# Editing an antibody against a DUF1858 protein

The target is a bacterial DUF1858 domain-containing protein, possibly a single domain of it. Its largely helical binding site combines nonpolar and charged side chains.

Target sequence: MTVLEVIHRHRKTETVFRKYDEQAGVCICCQALFETLEEVAGKYNLSLEGLLLELEAVASPVHPV

Starting antibody Fv: VH: QVQLVQSGAEVKKPGSSVKVSCKASGYTTDFGIFSWVRQAPGQGLEYLGYIVPYFDQSNYNEKFKGRVTITADKSTSTAYMELSSLRSEDTAVYYCARRELDVETDEEPNVWGQGTMVTVSS VL: DVVMTQSPLSLPVTLGQPASISCRSSQSLLISDGNNRLNWFQQRPGQSPRRLIYKGSNRDSGVPDRFSGSGSGTDFTLKISRVEAEDVGVYYCMQDLGGRWTFGQGTKLEIK

Predicted structure:
């Protein structure tokens, strides 16, 4: 699933990518919109597990309603 | 049911600029991708770039970097392509295409505009 | 910089016979989700391009089932099982990795 597809499904997940921008040193939504989450994690040295957990937390029915 | 309507044909002099519009009508979301392609007479298709209006993110074919600007107006669902420093080689039909990203399991069809003929001559 | 190479560039075909068009990319179009970023387009004379196939093998809505796409990675094929008069036009393969497009040179299909 690409960054674009994740945000399209759950618009609030954009906030998670913005948090990771500082660690990545780039604007993920600007530079990696069409890349998969695995590609983004590898390219910018992010924890794929950590990223997925935060994305799921924002997308869960309890949080995003 | 989505349609793309492009602005009309243009005749330009070398060294000038042209701005082509592409308006999406029908049921669209704010989550679309507009792409621009051109085709010189008797030639193949050549990619110019895209914009994702939701993110105001655009990307350009490096061949045209510095000469092409792609913008969008979300309130009117309209994309624009501006090409500067026109040359005779820029004579072509310019197409826009759009895709929605609201269907996860099936990719939405690309919808294409009717094309805009741009003629560059002295 | 992804280069797309089509063959043949000219394809005369007898009505009712099959046709086959090859497309090769300079790099793999298979991404980590298992999908190929390869599309096939048809452009009839005087018309805008129309997408026939996406993700290497999926037919777009309204595309007749005589059109099929196959292949993976760097080598792809478009097949028309029985060519009809309305199939005359130019066929393009296109890669869309990272939202950026590169077209093959086109294959002109004609009825002989």
């Amino acid at each position: 699933m690409t960054v674009l597809e994740v945000i399209h499904r759950h618009r609030k997940t954009e906030t998670v990518f913005r948090k990771y921008d500082e660690q990545a040193g780039v604007c993920i939504c600007c530079q990696a919109l069409f890349e998969t989450l695995e590609e983004v994690a590898g390219k910018y040295n992010l924890s794929l597990e950590g990223l997925l957990l935060e994305l799921e937390a924002v997308a869960s029915p309890v949080h995003p309603v | 049911q989505v349609q793309l309507v492009q602005s009309g044909a243009e005749v330009k002099k070398p060294g000038s600029s042209v701005k082509v519009s592409c308006k999406a009508s029908g049921y669209t979301t704010d989550f679309g991708i507009f792409s621009w392609v051109r085709q010189a007479p008797g030639q193949g298709l050549e990619y110019l770039g895209y914009i994702v209006p939701y993110f105001d993110q655009s990307n350009y074919n490096e061949k045209f970097k510095g000469r092409v600007t792609i913008t969008a107006d979300k309130s009117t669902s309209t994309a624009y392509m501006e090409l500067s420093s026109l040359r005779s080689e820029d004579t072509a039909v310019y197409y826009c295409a759009r895709r929605e990203l609201d269907v996860e399991t099936d990719e939405e069809p690309n919808v294409w505009g009717q094309g805009t003929m741009v003629t560059v001559s002295s | 910089d992804v280069v797309m190479t089509q063959s043949p560039l000219s394809l005369p075909v007898t009505l009712g016979q099959p046709a086959s068009i090859s497309c090769r990319s300079s790099q793999s179009l298979l991404i980590s989700d298992g999908n190929n970023r390869l599309n096939w387009f048809q452009q009839r004379p005087g018309q805008s391009p129309r997408r026939l196939i996406y993700k290497g093998s999926n037919r777009d809505s309204g595309v007749p089932d005589r059109f099929s796409g196959s292949g993976s990675g760097t080598d792809f094929t478009l097949k028309i099982s029985r060519v009809e008069a309305e199939d005359v036009g130019v066929y393009y393969c296109m890669q869309d990795l990272g939202g950026r497009w590169t077209f093959g040179q086109g294959t002109k299909l004609e009825i002989k």

Numbering runs sequentially along each chain. All structures and outcomes here are computed predictions, untested by experiment. Each mutant is built from and compared with the reference, the best design so far.

## Mutant 1: heavy-chain Arg55 and Leu57, light-chain Val98

Do heavy-chain arginine in place of Phe55 and leucine in place of Gln57, with light-chain valine in place of Gly98, give better affinity? Phe55 contacts target Leu4, Ile7, Cys29 and Leu33, Gln57 hydrogen-bonds to target Cys30's backbone, and Gly98 grazes target Phe34.

Result: No, poorer predicted affinity. No reliable pose emerges, but arginine's charge may suit this nonpolar patch badly.

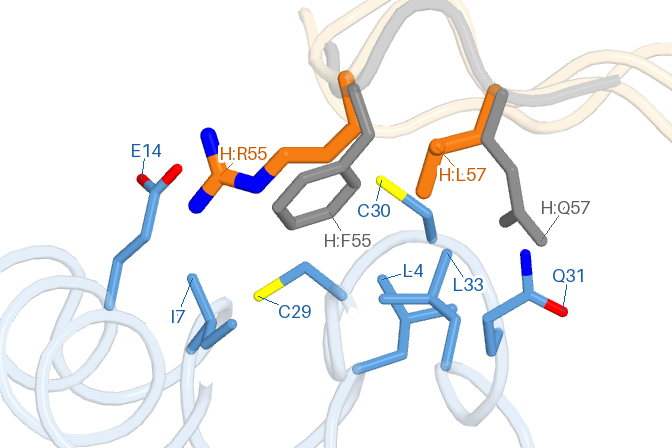
Heavy-chain Arg55 and Leu57 overlaid on the reference pose near target Cys30 and Leu33, with old side chains gray, new ones orange and target residues blue. Each close-up shows one of several predicted models, with close polar atoms joined by dashes; some don't hold up in repeat predictions, and the text doesn't count them.

## Mutant 2: heavy-chain Tyr52 and Gln104, light-chain Leu98

How would heavy-chain tyrosine in place of Val52 and glutamine in place of Glu104, with light-chain leucine in place of Gly98, change engagement? Val52 meets target Leu33, Glu104 lacks steady contact, and Gly98 grazes target Phe34.

Result: Predicted engagement is essentially unchanged, so the reference stays. Tyr52 adds target Leu4 and a hydrogen bond to target His8, and Leu98 reaches target Glu35. Heavy-chain Phe31 and Leu101 lose target Leu4, perhaps offsetting the gains.

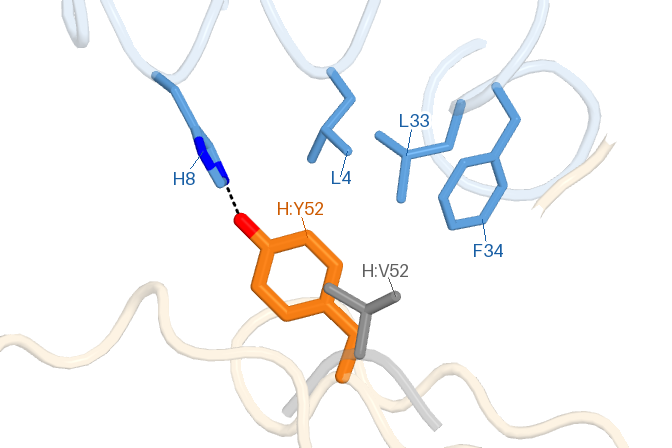
Heavy-chain tyrosine in place of Val52, with target Leu4, His8 and Leu33.

## Mutant 3: heavy-chain Ile30, light-chain Gly33 and Thr98

Is binding stronger with heavy-chain isoleucine in place of Asp30, plus light-chain glycine in place of Asp33 and threonine in place of Gly98? Asp30 forms a salt bridge with target Arg11; the others brush target Met1 and Phe34, respectively.

Result: No, it is predicted to be weaker. The pose is uncertain, but isoleucine cannot form that salt bridge, a plausible cost.

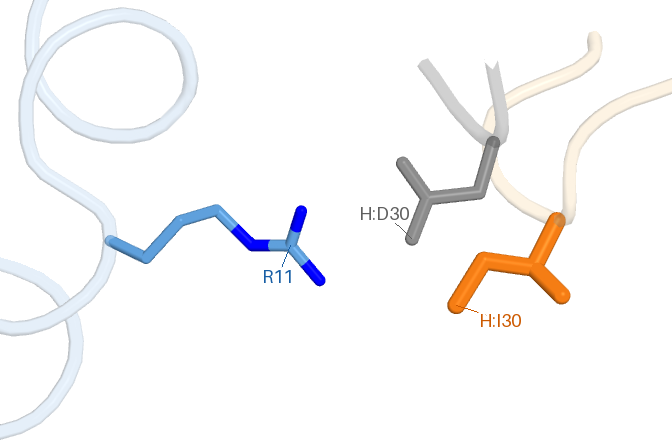
Heavy-chain isoleucine in place of Asp30, with target Arg11.

## Mutant 4: heavy-chain Thr30, Leu50 and Pro55

Are heavy-chain threonine in place of Asp30, leucine in place of Tyr50 and proline in place of Phe55 an improvement? The originals contact target Arg11, Phe34 and the patch around Ile7, respectively.

Result: No, a predicted step backward, without a dependable pose. Losing a charge pair and two aromatic rings may remove too much.

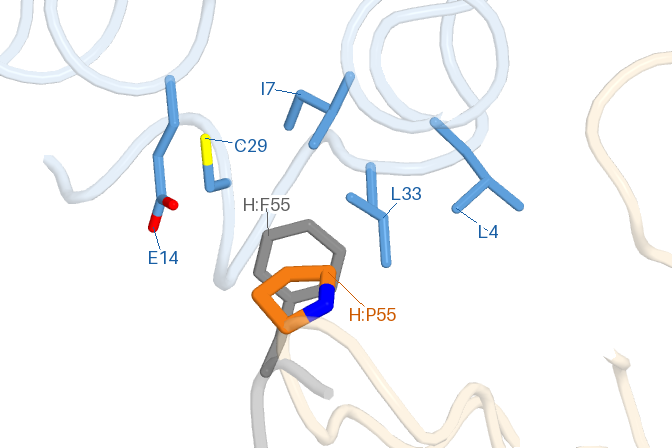
Heavy-chain proline in place of Phe55, with target Ile7, Cys29 and Leu33.

## Mutant 5: heavy-chain Leu33, Val55 and Arg104

Are heavy-chain leucine in place of Ile33, valine in place of Phe55 and arginine in place of Glu104 neutral for binding? Ile33 touches target Phe34, Phe55 covers the patch around target Ile7, and Glu104 has no steady partner.

Result: Yes, about neutral in the prediction, and the reference stays. The pose is unreliable, so this only hints that position 55 tolerates a smaller nonpolar residue.

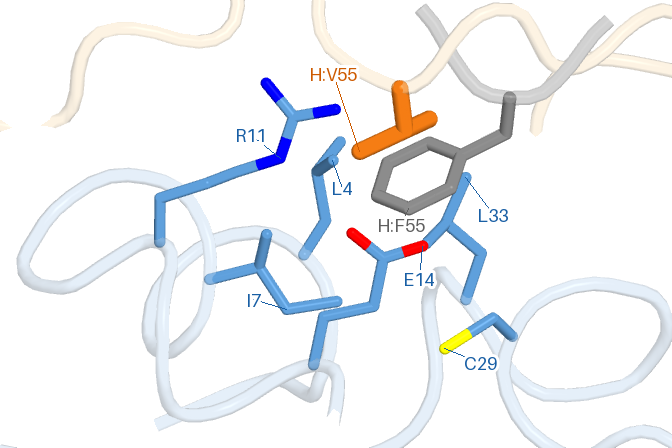
Heavy-chain valine in place of Phe55, with target Ile7, Cys29 and Leu33.

## Mutant 6: heavy-chain Thr30 and Tyr31, light-chain Tyr99

Do heavy-chain threonine in place of Asp30 and tyrosine in place of Phe31, with light-chain tyrosine in place of Gly99, give better affinity? Asp30 pairs with target Arg11, Phe31 rests against target Leu4, Ile7, His8 and Arg11, and Gly99 skims target Phe34.

Result: No, poorer predicted affinity, with no trustworthy pose. The missing salt bridge is again a suspect, as is added bulk.

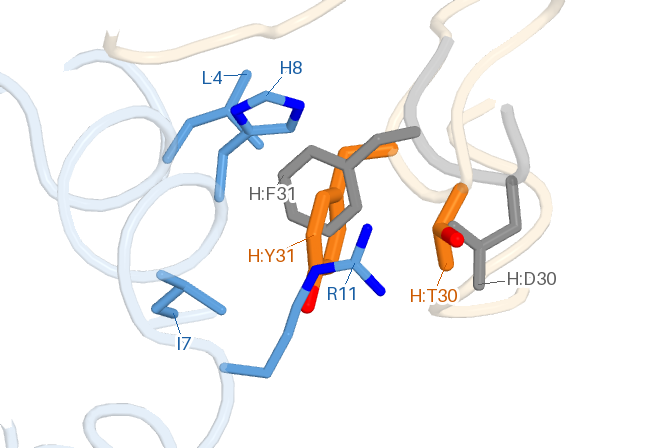
Heavy-chain Thr30 and Tyr31 overlaid on the reference pose near target His8 and Arg11.

## Mutant 7: heavy-chain Ser29, Leu31 and Met101

How would heavy-chain serine in place of Thr29, leucine in place of Phe31 and methionine in place of Leu101 change engagement? Thr29 lacks steady contact, and Phe31 lies along the target's first helix. Leu101, in CDR-H3, touches target Leu4 and hydrogen-bonds through its backbone to target His8.

Result: They strengthen predicted engagement, making this the reference. Met101 keeps the hydrogen bond and spans target Glu5, His8 and Arg9, while heavy-chain Asp106 gains a salt bridge to that arginine. Leu31 retains target Ile7, His8 and Arg11, and Ser29 brushes the last two. Methionine's flexible reach may help, though no edit is isolated.

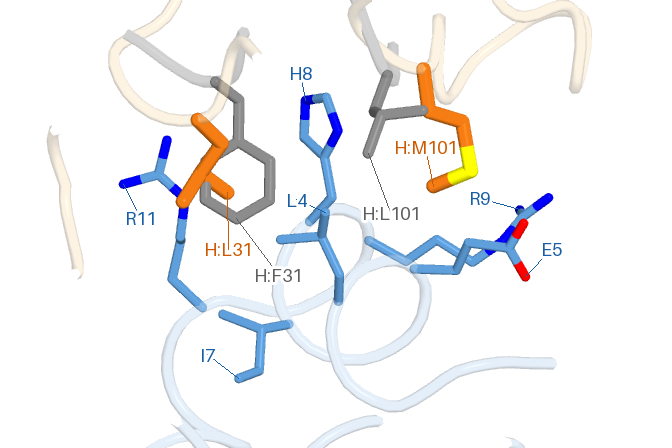
The new heavy-chain Leu31 and Met101, with target Glu5, His8, Arg9 and Arg11.

## Mutant 8: heavy-chain Asp54 and Gln101, light-chain Arg55

Is binding stronger with heavy-chain aspartate in place of Tyr54 and glutamine in place of Met101, plus light-chain arginine in place of Lys55? Tyr54 hydrogen-bonds to target Glu14, Met101 spans target Glu5, His8 and Arg9, and Lys55 grazes target Glu5.

Result: No, it is predicted to be far weaker, with no reliable pose. Asp54 may repel target Glu14, and glutamine may be too polar to replace methionine.

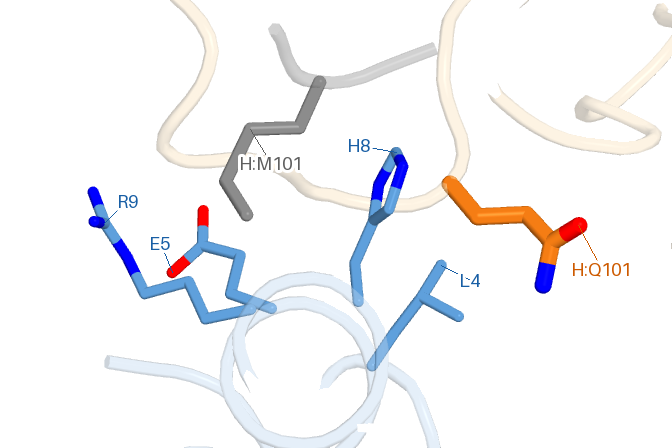
Heavy-chain Gln101 overlaid on the reference pose near target Glu5, His8 and Arg9.

## Mutant 9: heavy-chain Val33 and Ile109, light-chain Ala31

Are heavy-chain valine in place of Ile33 and isoleucine in place of Pro109, with light-chain alanine in place of Ile31, an improvement? Ile33 now touches target Leu4 and Phe34, Pro109 lacks steady contact, and Ile31 meets target Thr36.

Result: Yes, a predicted improvement and the new reference. Val33 keeps target Phe34, Ile109 stays out of steady contact, and Ala31 skims target Thr36 and Glu39. Heavy-chain Ser29 settles against target His8, but the contacts do not clearly explain the gain.

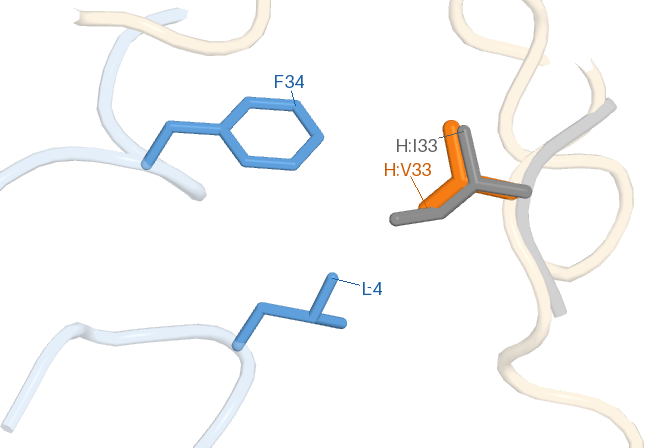
Heavy-chain valine in place of Ile33, with target Leu4 and Phe34.

## Mutant 10: heavy-chain His101, light-chain Trp33 and Asn55

Is heavy-chain histidine in place of Met101, with light-chain tryptophan in place of Asp33 and asparagine in place of Lys55, neutral? Met101 lines the target's first helix, Asp33 hydrogen-bonds to target Met1's backbone, and Lys55 now forms a salt bridge with target Glu5.

Result: No, it is predicted to be highly detrimental. The pose is uncertain; losing methionine's packing alongside those polar links may be responsible.

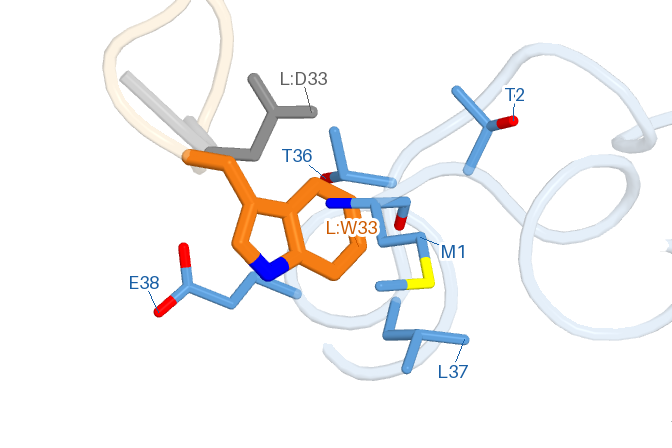
Light-chain Trp33 overlaid on the reference pose near target Met1 and Thr36.

## Mutant 11: heavy-chain Val101, light-chain Ser33 and Pro98

Does heavy-chain valine in place of Met101, with light-chain serine in place of Asp33 and proline in place of Gly98, give better affinity? Met101 spans target Glu5, His8 and Arg9, Asp33 contacts target Met1 and Thr36, and Gly98 grazes target Phe34.

Result: No, far poorer predicted affinity. The pose shifts: Val101, Ser33 and Pro98 meet target Leu4, Glu39 and Glu35, respectively, while heavy-chain Tyr50 and Val52 lose target Phe34. Valine may be too short to cover methionine's surface.

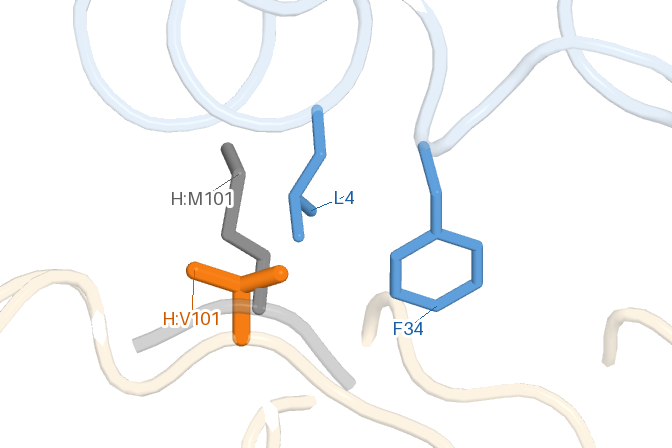
Heavy-chain Val101 with target Leu4 and Phe34, the reference overlaid on the mutant's pose.

## Mutant 12: heavy-chain Pro50, light-chain Asp31 and Asn37

How would heavy-chain proline in place of Tyr50, with light-chain aspartate in place of Ala31 and asparagine in place of Arg37, change engagement? Tyr50 rests against target Phe34; the others lightly touch the region around target Thr36.

Result: They weaken predicted engagement. In a shifted pose, Pro50 still meets target Phe34, Asp31 pairs with target Arg9, and Asn37 lacks steady contact. Heavy-chain Ser29 and Val33 lose target His8 and Phe34, respectively, perhaps outweighing the new contacts.

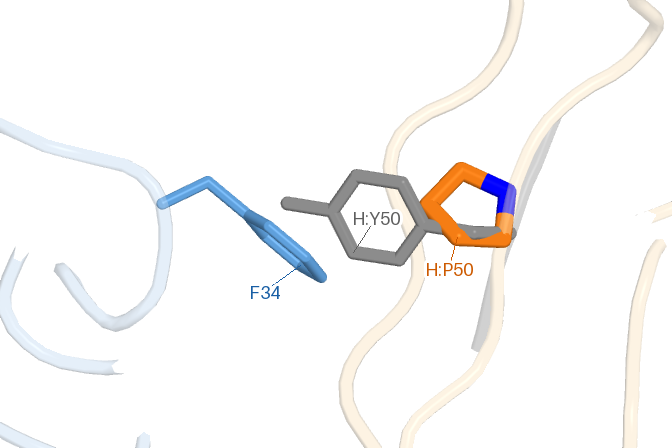
Heavy-chain Pro50 with target Phe34, the reference overlaid on the mutant's pose.

## Mutant 13: heavy-chain His54 and Thr101, light-chain Phe99

Is binding stronger with heavy-chain histidine in place of Tyr54 and threonine in place of Met101, plus light-chain phenylalanine in place of Gly99? Tyr54 hydrogen-bonds to target Glu14, Met101 lines the target's first helix, and Gly99 skims target Phe34.

Result: No, it is predicted to be far weaker. His54 bonds to target Arg11 instead, Thr101 keeps only target His8, and Phe99 meets target Phe34. Reduced coverage of the target's helices probably contributes.

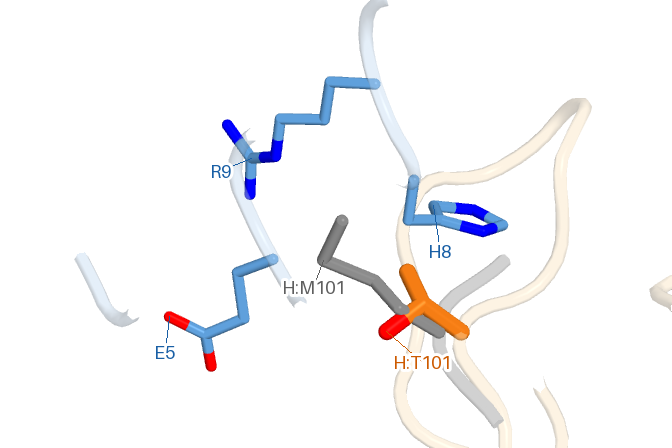
Heavy-chain threonine in place of Met101, with target Glu5, His8 and Arg9.

## Mutant 14: heavy-chain Val57

Is heavy-chain valine in place of Gln57 an improvement? This CDR-H2 glutamine now rests against target Cys30 without its earlier hydrogen bond.

Result: Yes, a predicted improvement, carried into the reference. Val57 contacts target Cys30 and Leu33. This lone edit earns the credit, probably because a nonpolar side chain better matches those neighbors.

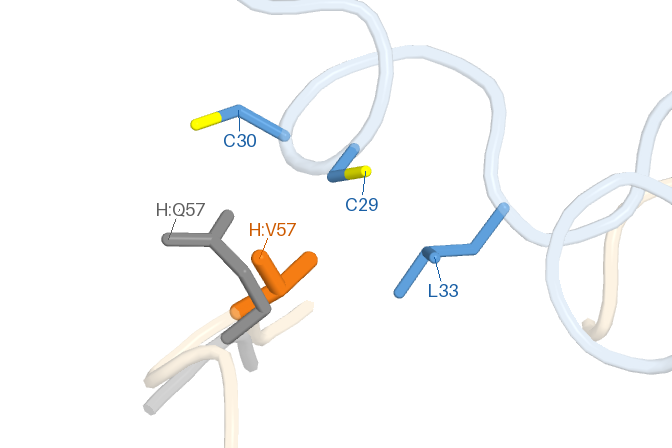
Heavy-chain valine in place of Gln57, with target Cys29, Cys30 and Leu33.

## Mutant 15: heavy-chain Phe31, Gln57 and Leu101

Are heavy-chain phenylalanine in place of Leu31, glutamine in place of Val57 and leucine in place of Met101 neutral? Leu31 and Met101 both contact target His8 and its neighbors; Val57 touches target Cys30 and Leu33.

Result: No, these reversions are predicted to be detrimental. Phe31 and Gln57 keep the same partners, but Leu101 loses packing against target His8 and Arg9. Heavy-chain Tyr54 and Phe55 also stop packing against target Glu14. These losses may outweigh gains elsewhere.

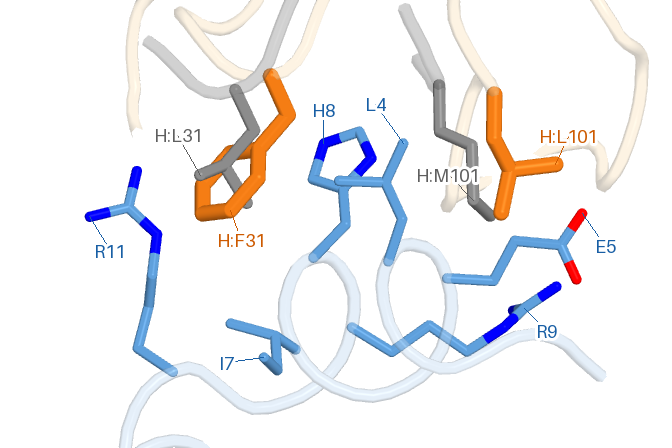
Heavy-chain Phe31 and Leu101 reintroduced, with target Glu5, His8, Arg9 and Arg11.

## Mutant 16: heavy-chain Thr58, light-chain Tyr35 and Ile97

Does heavy-chain threonine in place of Ser58, with light-chain tyrosine in place of Asn35 and isoleucine in place of Leu97, give better affinity? None of the originals steadily touches the target.

Result: Yes, better predicted affinity, and this becomes the reference. The replacements also lack steady contacts, leaving the gain unexplained.

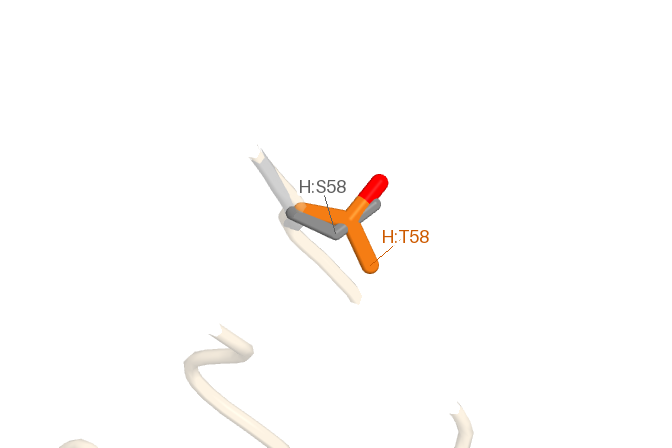
Heavy-chain threonine in place of Ser58, with no target residue close enough to draw.

## Mutant 17: heavy-chain Gly56

How would heavy-chain glycine in place of Asp56, which has no steady target partner, change engagement?

Result: Predicted engagement is about unchanged, and the reference stays. Heavy-chain Tyr54 gains contact with target Arg11, but Gly56 has no steady partner either, suggesting this position contributes little.

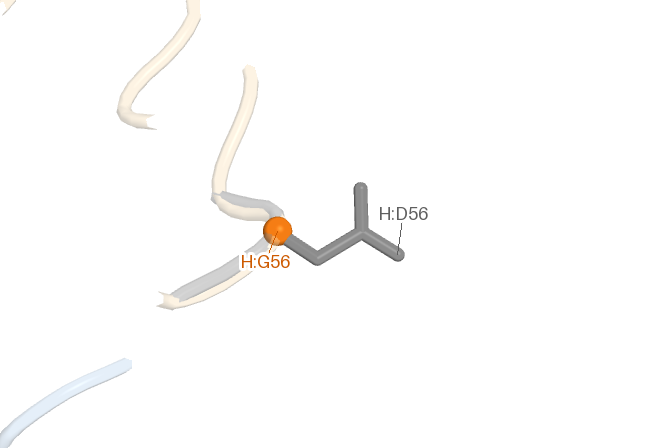
Heavy-chain glycine in place of Asp56, with no target residue close enough to draw.

## What this target wants

The best design is mutant 16, predicted to bind far better than the start. It carries heavy-chain Ser29, Leu31, Val33, Val57, Thr58, Met101 and Ile109, with light-chain Ala31, Tyr35 and Ile97.

Final sequence: VH: QVQLVQSGAEVKKPGSSVKVSCKASGYTSDLGVFSWVRQAPGQGLEYLGYIVPYFDVTNYNEKFKGRVTITADKSTSTAYMELSSLRSEDTAVYYCARREMDVETDEEINVWGQGTMVTVSS VL: DVVMTQSPLSLPVTLGQPASISCRSSQSLLASDGYNRLNWFQQRPGQSPRRLIYKGSNRDSGVPDRFSGSGSGTDFTLKISRVEAEDVGVYYCMQDIGGRWTFGQGTKLEIK

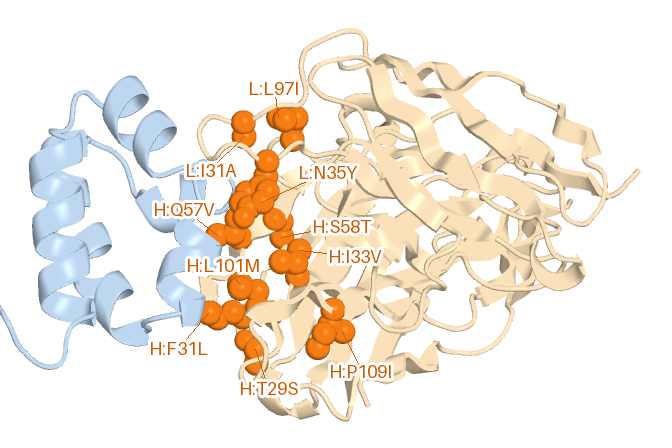
The final complex, target pale blue and binder pale orange, with side chains that differ from the start as orange spheres.

The predictions favor nonpolar heavy-chain coverage of two surfaces. Val33, Tyr50, Val52, Phe55 and Val57 cover target Cys29, Cys30, Leu33 and Phe34, while heavy-chain Leu31 and Met101 line the helix around target His8. Position 101 appears to prefer a long, flexible, nonpolar side chain.

Around that core, they favor complementary polar groups. Heavy-chain Asp30 and Asp106 pair with target Arg11 and Arg9, heavy-chain Tyr54 with target Glu14, and light-chain Lys55 with target Glu5. Light-chain Ser32 hydrogen-bonds to target Thr36 and Glu38, and light-chain Asp33 to target Met1.

In the heavy chain, the predictions discourage removing Asp30 or Tyr54, arginine at 55, proline at 50 or 55, and short or polar residues at 101. These cautions are inferred from combined edits; only valine at heavy-chain position 57 shows a predicted benefit on its own.